Student: The target is a Nif11 domain-containing protein from Dysgonomonas: MALSNAFAFIKYIQLSNDFRKSCYNCKSKTDLITILACYEIAFTEEEFREAISASLFKCQTENEALKIKQIEWLYNLYPEK

The starting nanobody, numbered sequentially, is: QVQLQESGGGLVQAGGSLRLSCAASGNIYRIYIYGWYRQAPGKERELVAGIINADGTLYADSVKGRFTISRDNAKNTVYLQMNSLKPEDTAVYYCAVTARGRDGRSRLYDYWGQGTQVTVSS

Modelled complex:
């Protein structure tokens, strides 16, 4: 698990329809982490929060920031189990 | 400053319905994401429903088919229609928004209401 993996998740969910669909089909955070481990990009809750914060800080447009916020809200939907 | 005010909570019997409202006021340029969270005693806060974009409405599995989120952009207001209520829906319900403030930056902020109690008796 690593912070760089959380950045990769944020990037890939914006870029790949297949990856995004796989993530949307998850039923829990445990399911999501299992899928992310298959892609070698598993991360912790703290790493995700840090990556979201850093991504928002770097945004130069409203549209960029909105996309990051949408990912954060989606991630929050997953129950722990 | 931005204020969110929830209303519509209360005591209701199982099988009943409630409609929550949350009006946002203050120094808001635009609200982009609306949502409802809830927190039951001794539990973690959980996302119940959200409107994250034009085609993106999220519902927790535990409320699908029973709860409906909606919004009125002209009033900066979000609603949660809660039908077929169960005792396990008992919680404090919080509205939350992601909005652009009037600070001249292309930045979005999260704002939270103070919460409204929903109690479902059996």
């Amino acid at each position: 698990m690593a912070l760089s993996n959380a950045f990769a998740f944020i990037k890939y969910i914006q870029l790949s329809n297949d990856f995004r669909k796989s993530c949307y089909n998850c039923k829990s955070k445990t399911d999501l982490i299992t899928i992310l481990a298959c892609y070698e990009i598993a991360f912790t809750e703290e790493e995700f929060r840090e990556a979201i914060s850093a991504s928002l800080f770097k945004c130069q447009t409203e549209n960029e920031a909105l996309k990051i916020k949408q990912i954060e809200w989606l991630y929050n939907l997953y129950p722990e189990k | 400053q931005v204020q969110l005010q929830e209303s519509g909570g209360g005591l209701v019997q199982a099988g009943g319905s409630l409609r929550l409202s949350c009006a946002a006021s203050g120094n808001i340029y635009r609200i982009y994401i609306y949502g409802w969270y809830r927190q039951a005693p001794g539990k973690e806060r959980e996302l119940v429903a959200g409107i994250i974009n034009a085609d993106g409405t999220l519902y927790a599995d535990s409320v699908k088919g029973r709860f409906t989120i909606s919004r009125d952009n002209a009033k900066n207001t979000v609603y949660l229609q809660m039908n077929s209520l169960k005792p396990e829906d008992t919680a404090v319900y919080y509205c939350a928004v992601t909005a652009r403030g009037r600070d001249g930056r292309s930045r979005l902020y999260d704002y939270w209401g103070q919460g409204t109690q929903v109690t479902v008796s059996s």

Tutor: All structures and binding effects here are computed, not measured.

Student: What does L108V do in the binder's CDR3 loop?

Tutor: This design is expected to be a much weaker binder than the start, which remains our reference. Leu108 packs against the target's Glu62, Ala65 and Leu66. Shorter valine may not reach them, though there is no reliable pose to check.

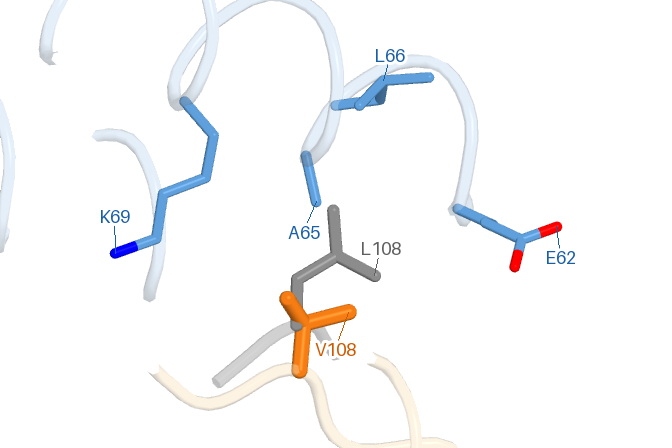
L108V overlaid on the reference pose, with the old side chain gray, the new orange, and target Glu62, Ala65, Leu66 and Lys69 blue. The close-ups each come from a single predicted structure, whose polar contacts are dashed; the text counts only contacts that most of the models share.

Student: And I52P in CDR2, with S106G in CDR3?

Tutor: Expect a much weaker binder, with no dependable placement. Ile52 rests on target Gln70 and Trp73, and its backbone hydrogen-bonds to Gln70; Ser106 only grazes Glu62. Proline could distort that backbone, but the swaps' effects can't be separated.

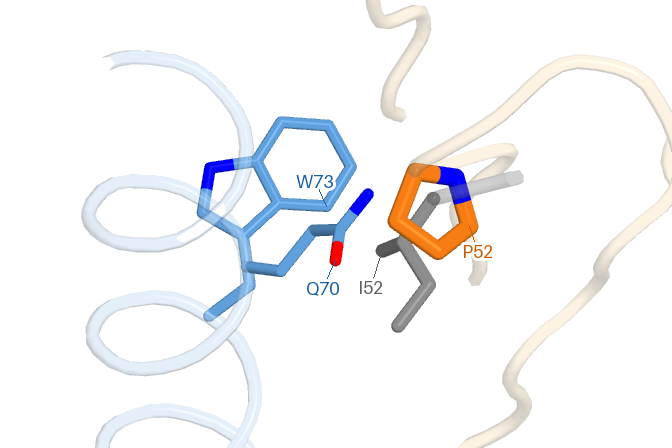
I52P beside target Gln70 and Trp73.

Student: What about V97T with L108I, both in CDR3?

Tutor: A far weaker binder is expected, and its position is uncertain. Val97 hardly meets target Trp73. Threonine adds polarity there, while isoleucine moves the branch point at 108; either might disturb the fit.

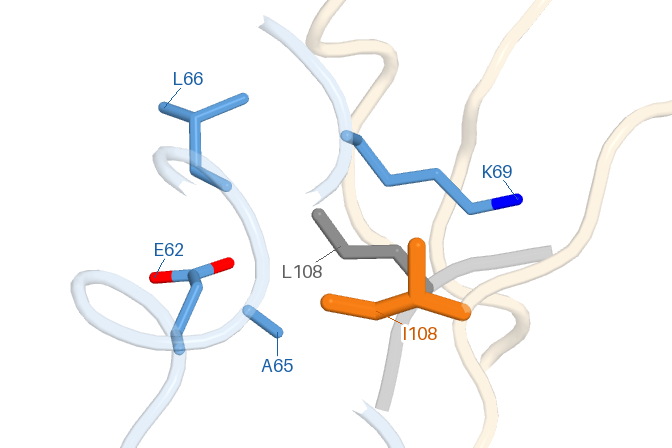
L108I overlaid on the reference pose, near target Glu62, Ala65, Leu66 and Lys69.

Student: How does I52Q fare alone?

Tutor: It is expected to be a much weaker binder. The pose shifts, and Gln52 lies against target Leu66, giving up Gln70 and Trp73. Binder Tyr32 also loses its hydrogen bond to Glu62. A polar amide seems a poor substitute for isoleucine's hydrophobic packing.

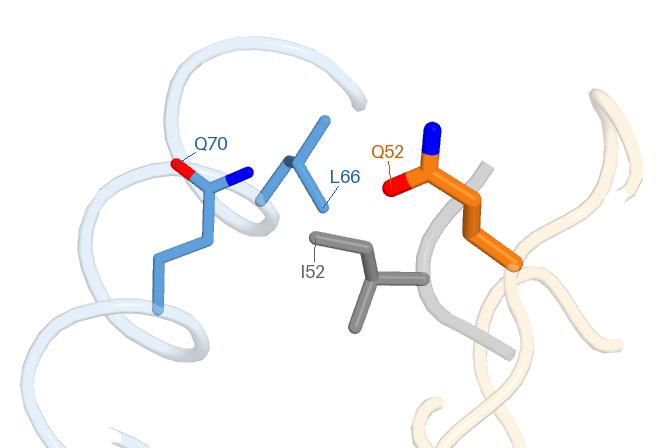
I52Q near target Leu66 and Gln70, with the old binder overlaid on the new pose.

Student: Suppose we combine L58Y in CDR2 with L108F?

Tutor: That should be a much weaker binder, and no convincing pose emerges. Leu58 sits against target Leu74 and Leu77. Aromatic rings might crowd this patch or the one around Ala65, but neither swap is isolated.

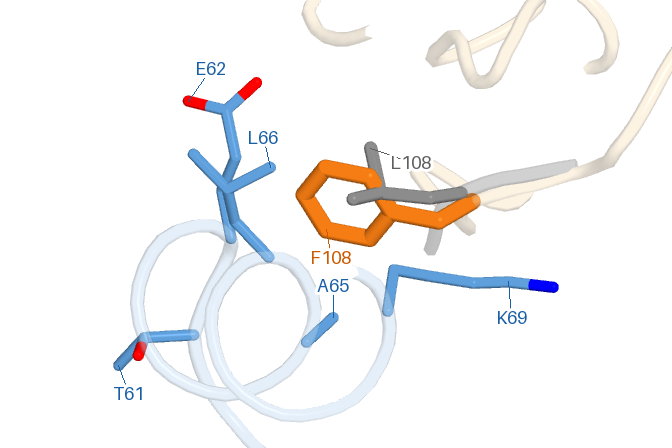
L108F overlaid on the reference pose, near target Thr61, Glu62, Ala65, Leu66 and Lys69.

Student: What happens with T98V and R100K in CDR3?

Tutor: This design is expected to be a stronger binder and becomes the reference. Val98 trades threonine's hydrogen bond to target Trp73 for packing on it, and still touches Lys69. Lys100 preserves the salt bridge to Glu62. The binder's framework gains contacts too: Tyr37 and Leu47 with Asn76, and Glu46 with Pro79. A nonpolar neighbor may suit Trp73's ring, though the swaps share the credit.

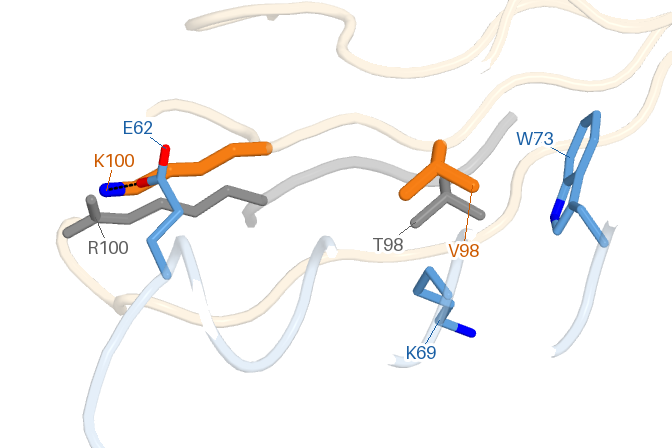
T98V and R100K with target Glu62, Lys69 and Trp73.

Student: And G35H in CDR1?

Tutor: It is expected to be a far weaker binder, with no trustworthy pose. Gly35 just brushes target Trp73, so a histidine ring may take up space the tryptophan needs.

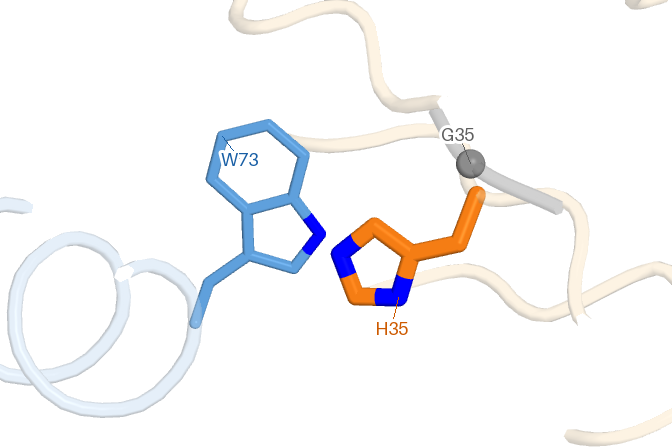
G35H beside target Trp73.

Student: How about I52A with L108M?

Tutor: The expectation is a much weaker binder, without a clear placement. Alanine removes most of the side chain lying on target Gln70 and Trp73, and flexible methionine may fit Ala65 and Leu66 less snugly. Either could be responsible.

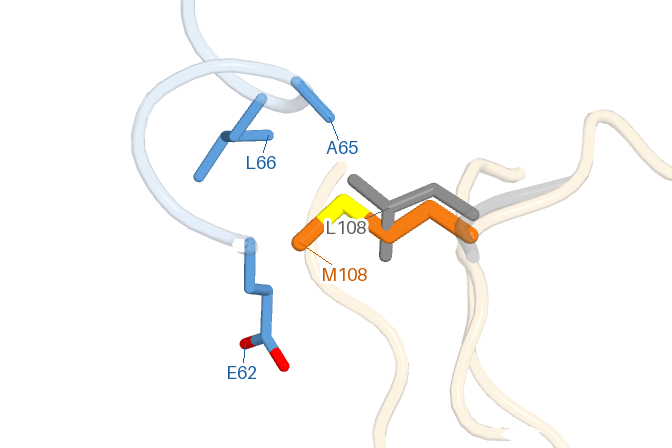
L108M overlaid on the reference pose, near target Glu62, Ala65 and Leu66.

Student: What does Y32N do in CDR1?

Tutor: It gives what is expected to be a much weaker binder. Tyr32 hydrogen-bonds to target Glu62 and packs on Glu62 and Leu66; Asn32 keeps only Leu66. Binder Arg30 gains a salt bridge to Glu62, but the recently added framework contacts disappear. Tyrosine's reach and ring probably both matter.

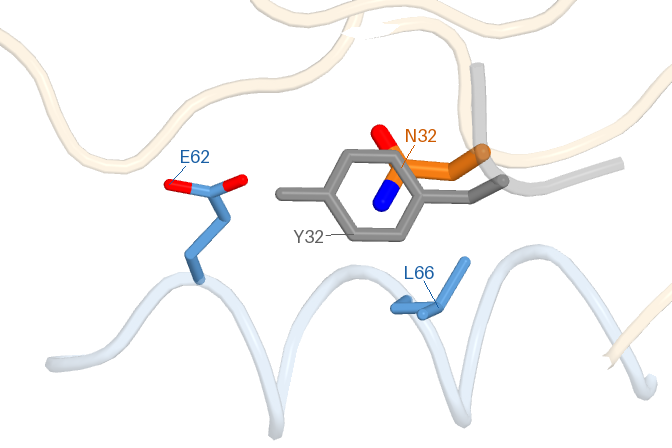
Y32N with target Glu62 and Leu66.

Student: And I33F in CDR1, paired with K100Y?

Tutor: We expect a far weaker binder, with its pose unresolved. Ile33 nestles among target Leu66, Lys69, Gln70 and Trp73, where phenylalanine may be too bulky. Tyr100 also lacks the charge for a salt bridge to Glu62, so the cause is ambiguous.

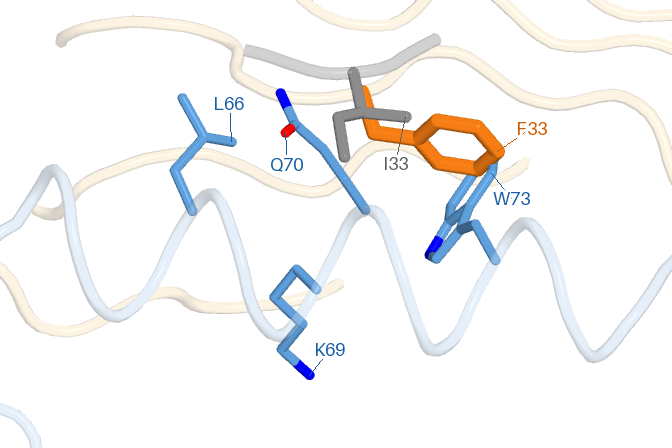
I33F overlaid on the reference pose, among target Leu66, Lys69, Gln70 and Trp73.

Student: What comes of Y32A with L108T?

Tutor: A much weaker binder is expected, again with no reliable structure. Both original side chains touch target Leu66, so shrinking them plausibly uncovers it. Alanine also can't supply tyrosine's hydrogen bond to Glu62.

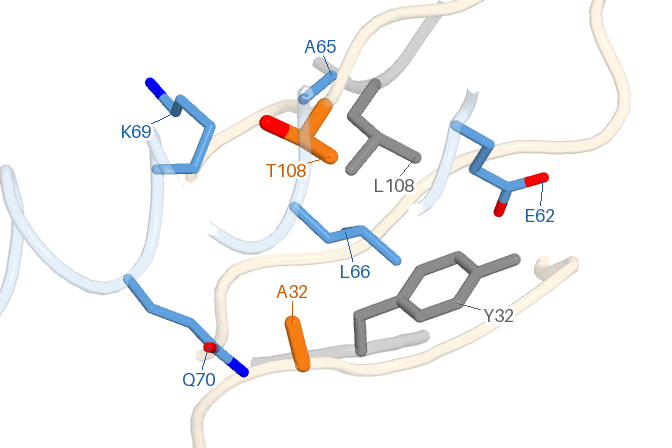
L108T and Y32A with target Glu62, Ala65, Leu66, Lys69 and Gln70.

Student: How does D55F in CDR2 compare?

Tutor: It is expected to be a weaker binder. Asp55 has no consistent target contact, whereas Phe55 reaches Arg20, Tyr24, Gln70 and Leu74. However, binder Leu58 loses Leu74, Glu46 loses Pro79, and the backbone hydrogen bond to Gln70 passes from Ile52 to Ala54. The ring may win its contacts by displacing its neighbors.

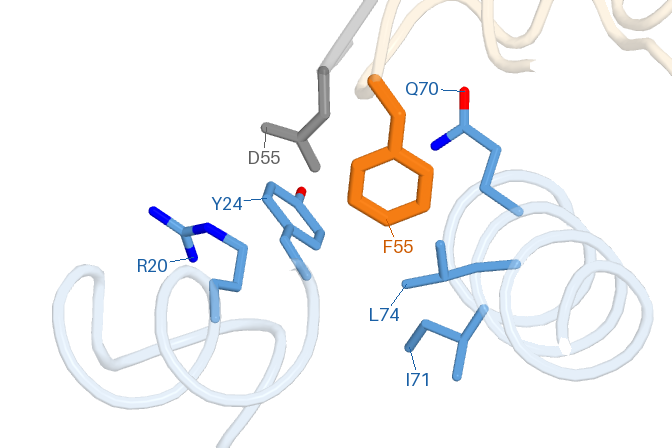
D55F with target Arg20, Tyr24, Gln70, Ile71 and Leu74.

Student: What about L58K?

Tutor: This one is expected to be a stronger binder, making it the new reference. Lys58 drops leucine's contact with target Tyr24 but keeps Leu74 and Leu77, perhaps using its hydrocarbon stem while its charge stays in water. Binder Ile52 gains Leu74, though the added framework contacts with Asn76 and Pro79 go. The contacts don't fully explain the gain.

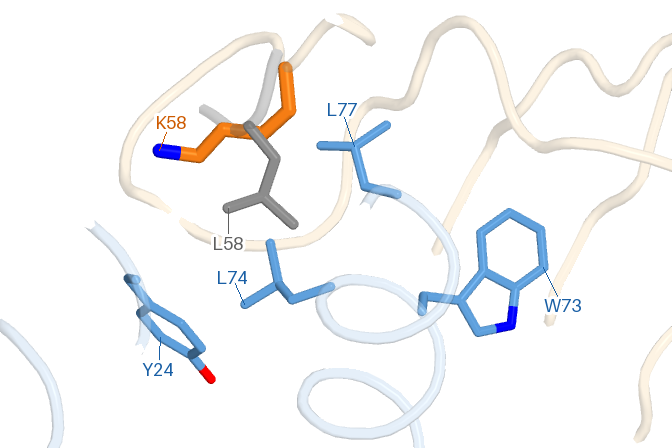
L58K with target Tyr24, Trp73, Leu74 and Leu77.

Student: And I33L?

Tutor: Expect a weaker binder. Leu33 holds on to target Leu66, Lys69 and Trp73 but loses Gln70, while binder Tyr37 and Leu47 regain their extra contacts with Asn76. The two side chains are the same size, so isoleucine's shape seems to count.

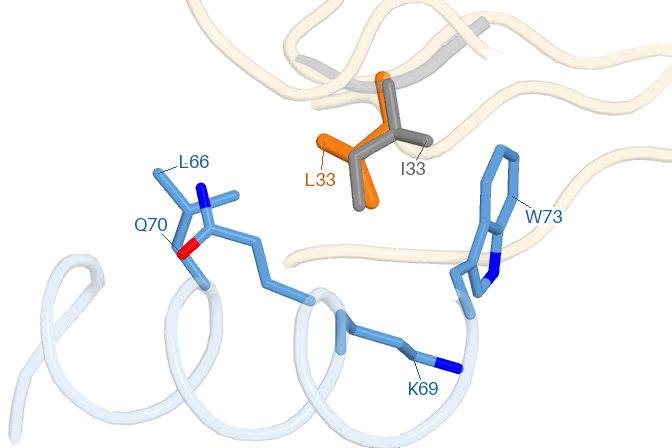
I33L among target Leu66, Lys69, Gln70 and Trp73.

Student: What if Y59L in CDR2 accompanies A96K in CDR3?

Tutor: That design is expected to be a much weaker binder, with no credible pose. Tyr59 only skims target Leu77, while Ala96 sits against Trp73. A long, charged lysine may not fit there, though Y59L could contribute.

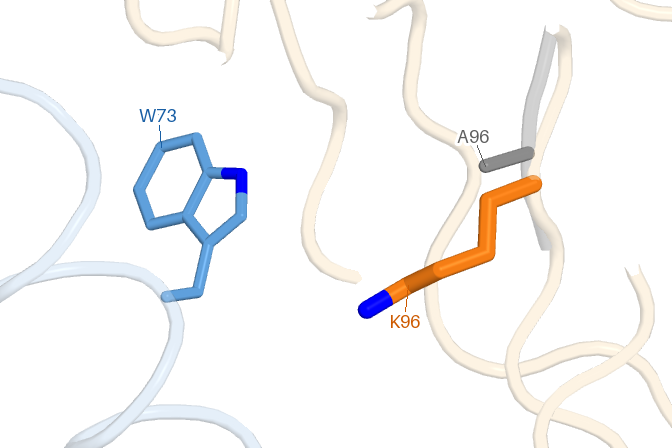
A96K beside target Trp73.

Student: And Y32G with L108I?

Tutor: The pair is expected to make a far weaker binder, whose placement is unclear. Glycine removes the ring that meets target Glu62 and Leu66, and isoleucine may alter packing on Ala65 and Leu66. Their separate effects are unknown.

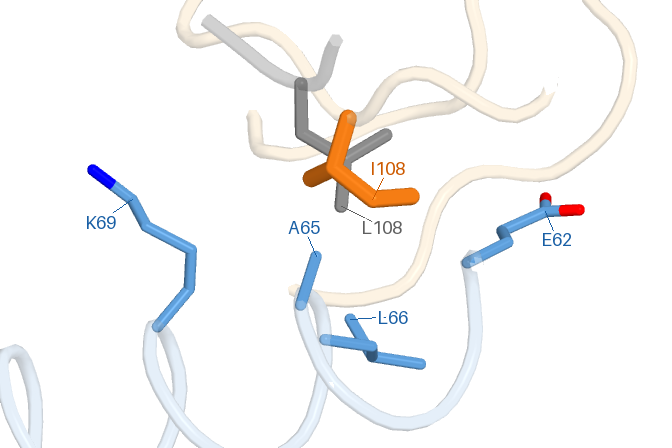
L108I with target Glu62, Ala65, Leu66 and Lys69.

Student: Which design comes out best?

Tutor: The one carrying T98V, R100K and L58K. It is expected to be a much stronger binder than the start, with moderate confidence in its interface.

Its sequence is: QVQLQESGGGLVQAGGSLRLSCAASGNIYRIYIYGWYRQAPGKERELVAGIINADGTKYADSVKGRFTISRDNAKNTVYLQMNSLKPEDTAVYYCAVVAKGRDGRSRLYDYWGQGTQVTVSS

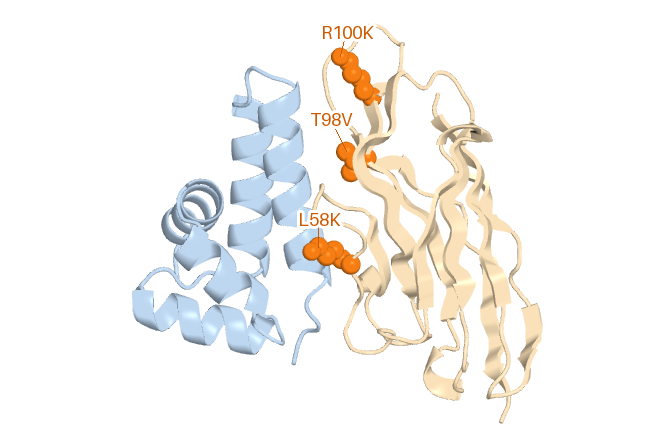
The final complex, target pale blue and binder pale orange, with changed side chains as orange spheres.

Student: So what does this target want?

Tutor: The predictions favor close, largely hydrophobic packing on its helical surface. Target Trp73 is central, surrounded by binder Ile33, Tyr37, Leu47, Ile52, Ala96 and Val98, with tiny Gly35 apparently leaving room. Binder Tyr32 and Leu108 cover target Leu66, and lysine is preferred to leucine at 58, over Leu74 and Leu77. Polar contacts complete the fit: binder Tyr32 and Lys100 with Glu62, Asp110 with Lys69, Tyr37 with Asn76, and Ile52's backbone with Gln70.

They disfavor shrinking Tyr32 or Leu108, reshaping Ile33, making Ile52 polar, and adding bulk at 35 or 55. Extra contacts alone don't ensure stronger predicted binding.